Mutating an antibody Fv against a RelE/ParE family toxin

The target was a type II toxin-antitoxin system RelE/ParE family toxin from the Bacteroidota/Chlorobiota group.

Target sequence: MLKVYLSPLAEKKLSLLLEFIEQQWAKKERDEFLQKVLNAFKRVATHPESCPKSDTFPNLFKCVVSKQTSFFYRFNSEELEIITVFDNRQDPHKIDSDIKKYFSQ

Starting Fv, numbered sequentially along each chain: VH: QVQLVQSGAEVKKPGASVKLSCKASGFTSTRFSISWVRQAPGQGLEWMGEIDPKFGTTNYAQKFQGRVTITADTSTSTAYMELSSLRSEDTAVYYCARIPWLPLDFSGSSSDDDSDSWGQGTLVTVSS VL: DIQMTQSPSSLSASVGDKVTITCHASQGVSLFLAWYQQKPGKAPKPLIYAAMFLQSGVPSRFSGGGSGADYTLTISSLQPEDFATYYCQQRRSGSRTFGQGTKVEIK

Structure prediction before any mutation:
């Protein structure tokens, strides 16, 4: 099982998603959402090639957590890095821009 | 092994600025941030801010916004914290810490490379 | 910034006692919480990251738990070297606020 690291971009995005869900619904729904995300991270840590490669970023994999939530990741033989977490209905140009900025640095 | 070595103690007058340094060595990962945390005599820990050297992004505690500037020089593996407009209540020990990006190790204990590393602390005394 | 309140502020305990320290956040911080131990004149020592995972070299008598806004640090059987001040720190939303600390003293 690979070590999973949450990038600063992914940490920020996950924090914003958790805050949004708590505001829209409640703490219970936020906690359930977090558990789904953590379970998906554990699944890819165990089976890193279980999600398809990204169409836009061929060095990344895209994992769908739910109808509303996905994340991008990459890995090597030792580590798995969560690049970003996002709502599937977000502007795809913004998502792509955030990822391009992450890799240009 | 990761080591953080901070610059020496400083004595300043009110209204002055101080710039502290923190040199990190002995690590291989670029997946970390550098935080600055202070502790006034007999008081608790107070987070001041951080920088992610890979991206140059900073975050500052609201209390210090406008007075603190954190920078990093990746070529020398050194982070800096500058605090301006010093007052007597800024007298404290100032720590730097290398904080790995959040490791989500679902199998238990982290390795040493995944642990926080703290500098020895730098005493800054502000006296009128 | 998220406010962190630790309870108790201090406690006295004997070697062998079970000690529980709580940390309450003004907003939910979920997995973005750490615990530190500090002895006088020393830098803080990391104990727990992501609310529940032990840092390297930390004895198994230490454990972290909780969810949402409420977290605990537990020492299952207090040892002489555990007399120190303990801090929680939240790391949600780009600020990293500490609790005020809990001093654990020998009875």
């Amino acid at each position: 099982m690979l070590k999973v690291y949450l990038s600063p971009l992914a940490e920020k995005k996950l924090s914003l998603l958790l805050e949004f869900i708590e505001q829209q619904w409640a703490k219970k729904e936020r906690d359930e959402f977090l558990q789904k995300v953590l379970n998906a991270f554990k699944r890819v840590a165990t089976h890193p090639e279980s999600c398809p490669k990204s169409d836009t970023f061929p060095n990344l994999f895209k994992c769908v957590v739910s109808k509303q939530t996905s994340f991008f990741y990459r890995f090597n033989s030792e580590e798995l890095e969560i690049i970003t977490v996002f709502d599937n209905r977000q502007d795809p140009h913004k998502i792509d821009s955030d990822i391009k900025k992450y890799f240009s640095q | 092994q990761v080591q953080l070595v901070q610059s020496g103690a400083e004595v300043k007058k009110p209204g002055a600025s101080v710039k502290l340094s923190c040199k990190a060595s002995g690590f291989t990962s670029t997946r970390f941030s550098i935080s600055w945390v202070r502790q006034a005599p007999g008081q608790g820990l107070e987070w001041m801010g951080e920088i992610d050297p890979k991206f140059g992004t900073t975050n500052y505690a609201q209390k210090f916004q406008g007075r603190v500037t954190i920078t990093a020089d990746t070529s020398t593996s050194t982070a800096y914290m500058e605090l301006s407009s010093l007052r007597s209540e800024d007298t404290a020990v100032y720590y730097c810490a290398r904080i790995p990006w959040l490791p989500l190790d679902f199998s238990g204990s982290s390795s040493d490379d995944d642990s926080d590393s703290w500098g020895q602390g730098t005493l800054v005394t502000v006296s009128s | 910034d998220i406010q962190m309140t630790q309870s108790p502020s201090s406690l006295s305990a004997s070697v062998g006692d079970k000690v529980t320290i709580t940390c309450h956040a003004s907003q939910g911080v979920s997995l973005f919480l750490a615990w530190y131990q500090q002895k006088p004149g020393k830098a803080p020592k990391p104990l727990i990251y992501a609310a529940m995972f032990l840092q390297s070299g930390v004895p198994s008598r230490f454990s972290g738990g909780g969810s949402g806004a409420d977290y605990t640090l537990t020492i299952s059987s207090l040892q002489p070297e555990d007399f120190a001040t303990y801090y929680c720190q939240q790391r949600r939303s780009g600020s990293r606020t500490f609790g005020q600390g809990t001093k654990v003293e020998i009875k």

All structures and effects described here are model predictions, and none has been checked by experiment.

The first round made heavy-chain W101P in CDR-H3, where the tryptophan had packed against target S7, P8 and E81. The mutation was predicted to be strongly deleterious, and the starting design remained the baseline. The variant could not be placed on the target with confidence. Proline probably gave up the broad ring surface and may also have constrained the loop.

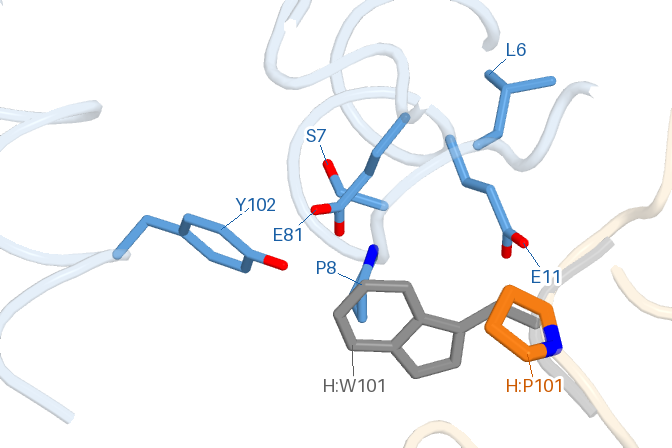
Heavy-chain W101P near target S7, P8 and E81, with the old side chain gray, the new one orange and target residues blue. These views use one predicted model apiece and draw its polar contacts as dashes; a bond that most other predictions lack is treated as absent in the text.

Light-chain S30M replaced a CDR-L1 serine that only grazed target L18 and R30. It scored level with the baseline and was not kept. Methionine reached target L18 and E19, but this extra packing brought no evident benefit.

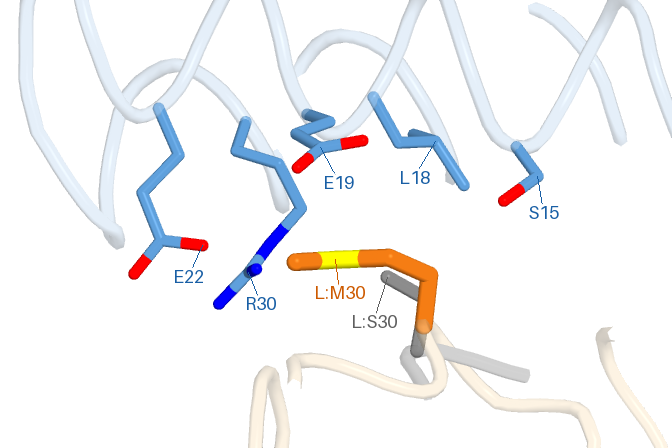
Light-chain S30M near target L18, E19 and R30, with the old binder laid onto the new pose.

Next came heavy-chain L102N. The leucine had packed on target L6 and formed a backbone-to-backbone hydrogen bond with it. The variant scored below the baseline and was dropped. No reliable pose emerged, though a small polar amide would plausibly be a poor partner for the nonpolar target leucine.

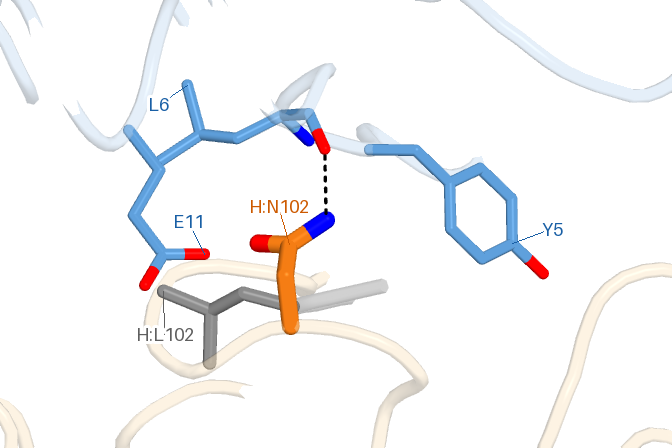
Heavy-chain L102N beside target Y5, L6 and E11.

Heavy-chain S107A altered a CDR-H3 serine in only faint contact with target M1. The predicted effect was neutral, leaving the baseline unchanged. Alanine made equally little contact, while light-chain S30 settled against target L18. The hydroxyl appeared dispensable.

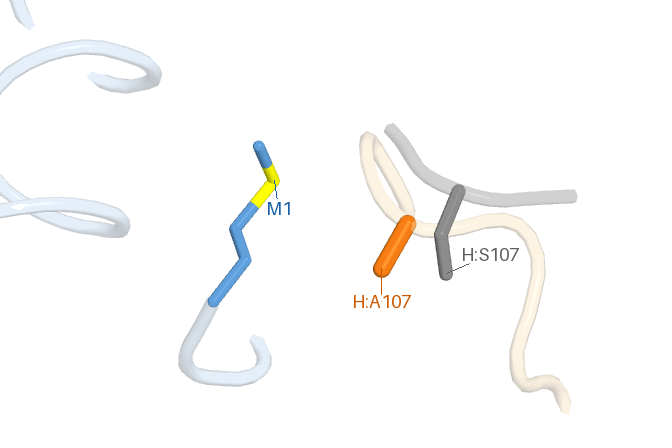
Heavy-chain S107A beside target M1.

Heavy-chain W101N returned to the tryptophan lying against target S7, P8 and E81. This variant scored far below the baseline and was discarded. Its pose was uncertain. Asparagine lacks proline's backbone restrictions, so loss of the large aromatic ring was the simplest explanation covering both substitutions.

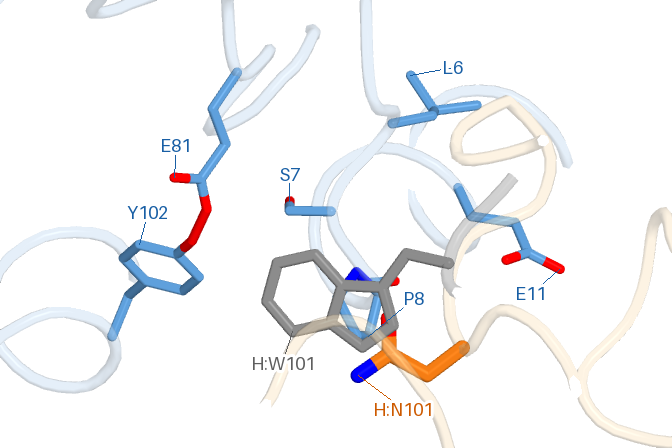
Heavy-chain W101N near target S7, P8 and E81, with the variant laid onto the earlier design's pose.

In heavy-chain L104K, the original leucine had packed on target V4 and F41, with a backbone hydrogen bond to V4. The mutation was predicted to be deleterious and was set aside. Again no dependable pose was found. A charged side chain probably suited this hydrophobic patch poorly.

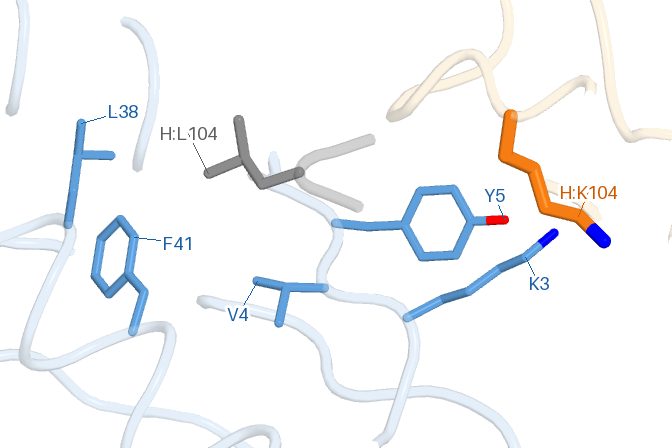
Heavy-chain L104K near target V4, L38 and F41, with the variant laid onto the earlier design's pose.

The following round tried heavy-chain L102F, at the leucine paired with target L6. It was predicted to be neutral and was not adopted. Phenylalanine preserved the packing and backbone hydrogen bond. Heavy-chain L104 also reached target L6, and light-chain S67 hydrogen-bonded to target R30. The site evidently had room for a larger nonpolar group.

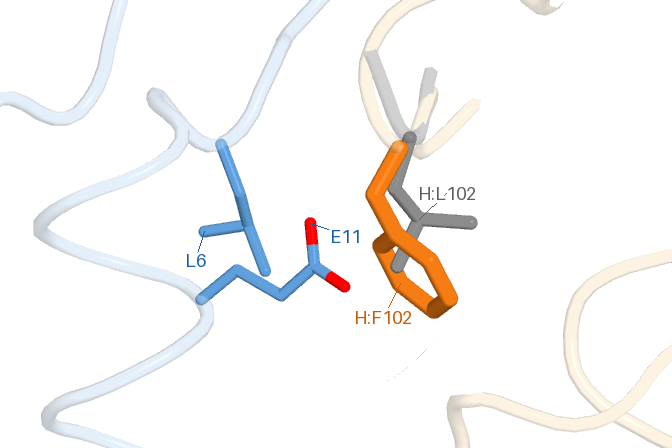
Heavy-chain L102F beside target L6 and E11.

Heavy-chain D114W removed an aspartate that formed a salt bridge with target K3 and both hydrogen-bonded to and packed on target Y5. The variant scored about the same as the baseline, which stood. Tryptophan packed on both residues, while light-chain S30 met target L18 and light-chain S67 hydrogen-bonded to target R30. The new contacts may have offset the lost polar ones.

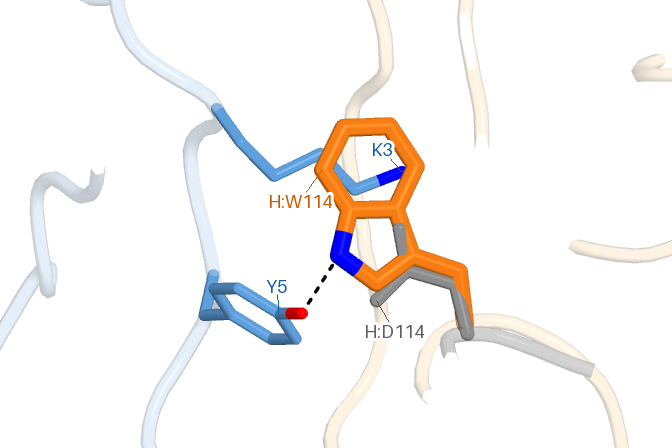
Heavy-chain D114W beside target K3 and Y5.

Heavy-chain P103R replaced a CDR-H3 proline resting on target Y5. It scored far above the baseline and was carried forward. Arginine also packed on Y5, and heavy-chain L104 shifted its packing from target V4 to L6. These modest changes did not explain so large an effect. Arginine can lie favorably against an aromatic ring, and removing proline may have eased the loop's backbone, but both ideas remained conjecture.

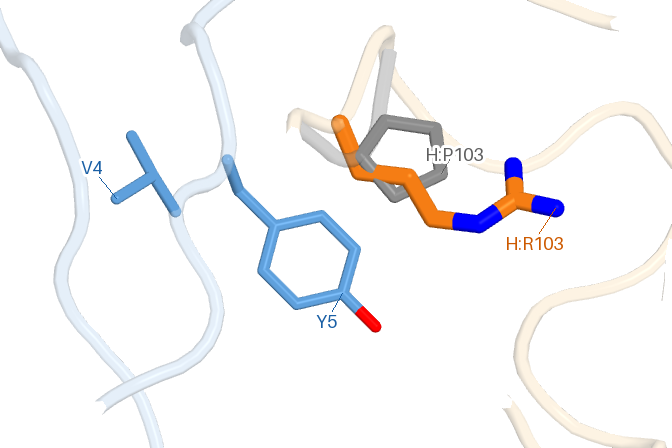
Heavy-chain P103R beside target V4 and Y5.

With that arginine in place, heavy-chain L102F was tried again on the leucine that packed against and hydrogen-bonded to target L6. This time it was predicted to be beneficial, and it joined the baseline. Phenylalanine kept both interactions, while heavy-chain L104 withdrew from target L6. The neighboring arginine may have let the ring fit better, since the same mutation had made no difference beside proline.

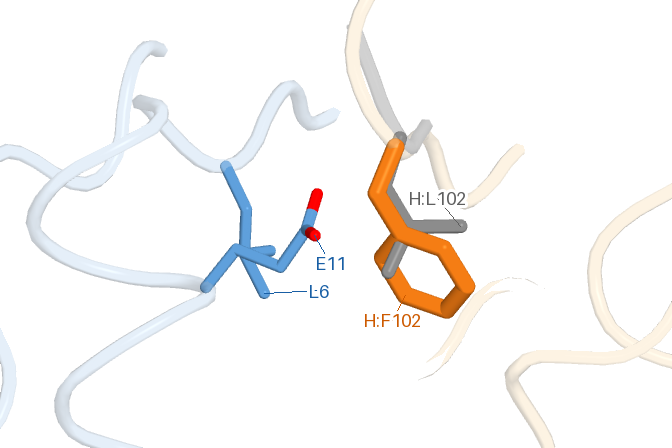
Heavy-chain L102F, in the design carrying heavy-chain R103, beside target L6 and E11.

Heavy-chain F102M then exchanged the ring on target L6 for a flexible chain. The result fell below the baseline, so phenylalanine stayed. Methionine retained the packing and backbone bond, heavy-chain L104 regained target L6, and light-chain F32 reached target S15. The contacts did not account for the decline, but a rigid ring may have filled the space better.

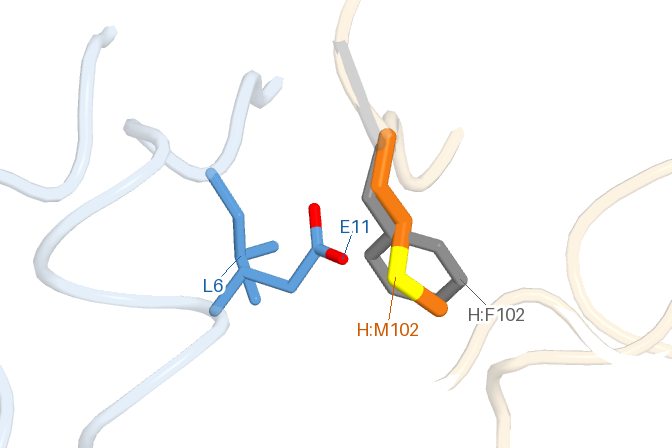
Heavy-chain F102M beside target L6 and E11.

Light-chain R92I, in CDR-L3, took away an arginine that formed a salt bridge with target E19. The prediction was neutral, and arginine was retained. Isoleucine packed on target S15 instead. Either the salt bridge contributed little or the new packing compensated for it.

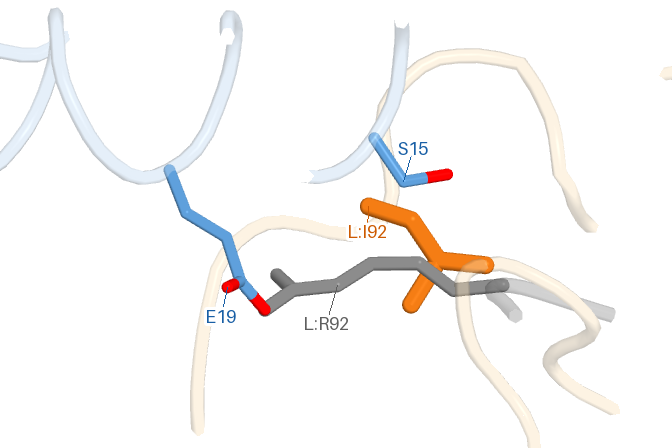
Light-chain R92I beside target S15 and E19.

At the adjacent position, light-chain S93Y replaced a serine that lightly brushed target E11, K12 and S15. The variant scored above the baseline and took its place. Tyrosine packed on target E11 and K12, although heavy-chain L104 lost contact with target F41. The ring probably covered the nonpolar stems of these charged helix residues, which serine was too short to do.

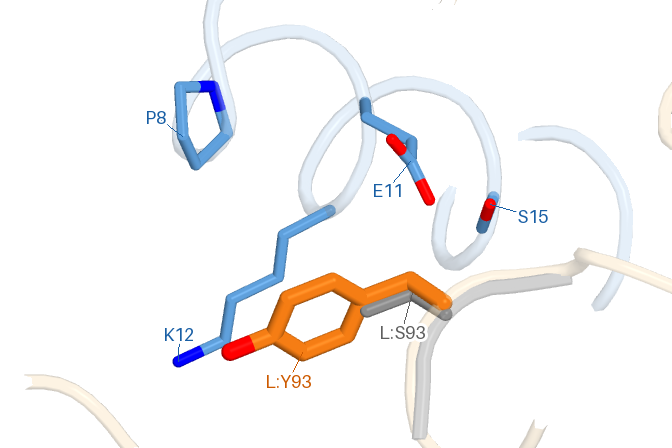
Light-chain S93Y near target E11, K12 and S15.

Heavy-chain R103L revisited the arginine lying on target Y5. It was predicted to be strongly deleterious and was rejected. Leucine packed on target K3 and Y5, heavy-chain L104 gained target L38 and F41, and light-chain L31 gained target L34, while light-chain Y93 lost target E11. Added hydrophobic contact was thus no substitute for arginine. Its length or charge, beyond the mere absence of proline, seemed to matter.

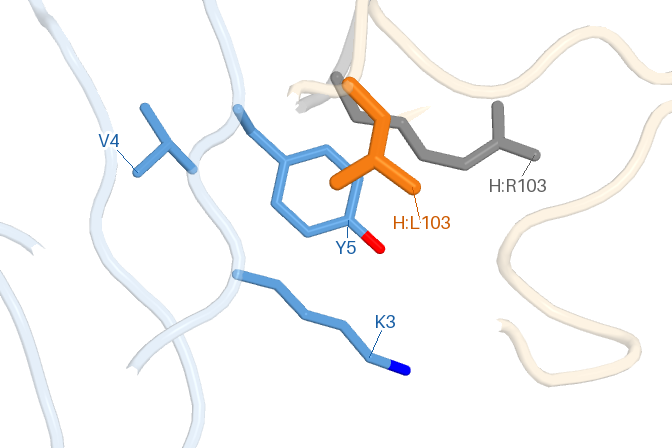
Heavy-chain R103L beside target K3, V4 and Y5.

Heavy-chain F102H changed the phenylalanine paired with target L6. The variant landed far below the baseline and was not retained. Histidine kept the packing and backbone bond, with heavy-chain L104 now touching target F41 and light-chain F32 touching target L6. As with asparagine, polarity was the likely problem, and a ring alone was not enough.

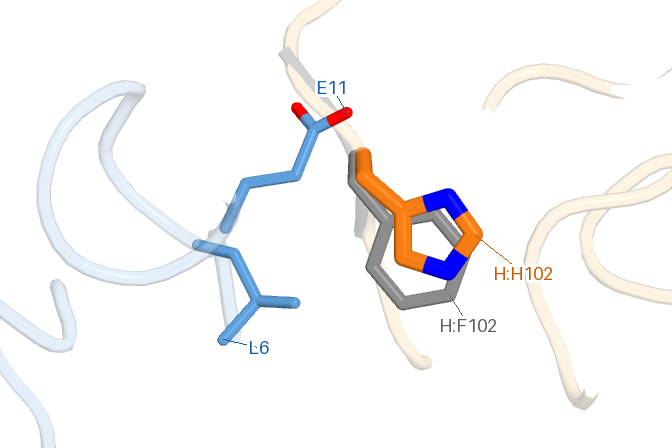
Heavy-chain F102H beside target L6 and E11.

Light-chain Y93D replaced the tyrosine covering target E11 and K12. The mutation was predicted to be deleterious, and tyrosine stayed. Aspartate made no persistent target contact, though heavy-chain L104 recovered target F41. Like serine, it was probably too short, and its charge may have been unwelcome near target E11.

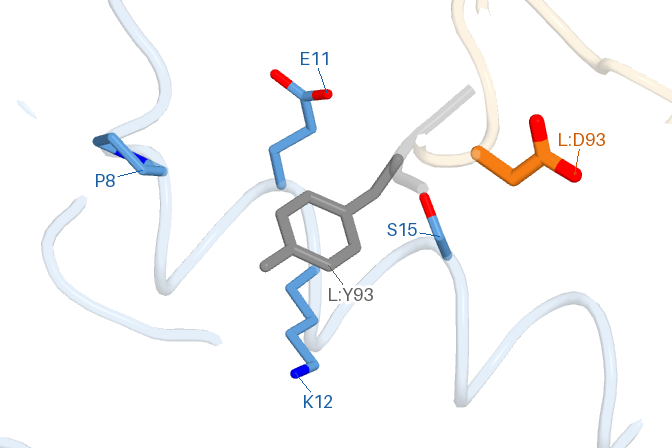
Light-chain Y93D near target E11, K12 and S15.

The best design overall carried heavy-chain P103R, heavy-chain L102F and light-chain S93Y. It scored far above the starting Fv and had a confidently predicted interface.

Final sequence: VH: QVQLVQSGAEVKKPGASVKLSCKASGFTSTRFSISWVRQAPGQGLEWMGEIDPKFGTTNYAQKFQGRVTITADTSTSTAYMELSSLRSEDTAVYYCARIPWFRLDFSGSSSDDDSDSWGQGTLVTVSS VL: DIQMTQSPSSLSASVGDKVTITCHASQGVSLFLAWYQQKPGKAPKPLIYAAMFLQSGVPSRFSGGGSGADYTLTISSLQPEDFATYYCQQRRYGSRTFGQGTKVEIK

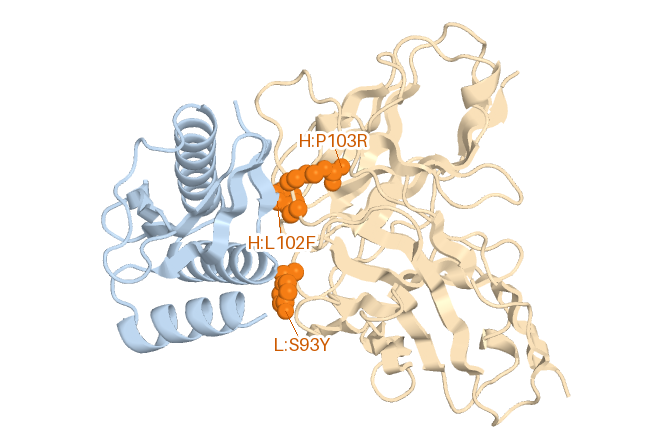
The final complex, with the target pale blue, the binder pale orange and side chains that differ from the start as orange spheres.

The predictions favored a CDR-H3 running along target residues K3 to P8, held by backbone hydrogen bonds from heavy-chain 102 to target L6 and from heavy-chain 104 to target V4. On the heavy chain, the preferred side chains were tryptophan at 101 against target S7, P8 and E81, arginine at 103 on target Y5, and, alongside that arginine, phenylalanine at 102 on target L6. Leucine was favored over lysine at heavy-chain 104, although its packing varied between models. On the light chain, tyrosine at 93 suited the target helix at E11 and K12.

Other contacts were modelled but never probed by mutation. Heavy-chain F106 packed on target M1, V4, F41 and K42, and heavy-chain F55 on target P8, Y102 and Q105. Salt bridges joined heavy-chain R31 to target E79 and E81, heavy-chain D112 to target K3, and light-chain R96 to target E11. Heavy-chain 107 and 114 and light-chain 30 and 92 each tolerated the substitution tried, without gain.

The predictions argued against small replacements at heavy-chain 101, polar residues or methionine at 102, proline or leucine at 103, and lysine at 104, as well as short polar or acidic residues at light-chain 93. They favored the appropriate side chain at these few positions over simply adding contacts.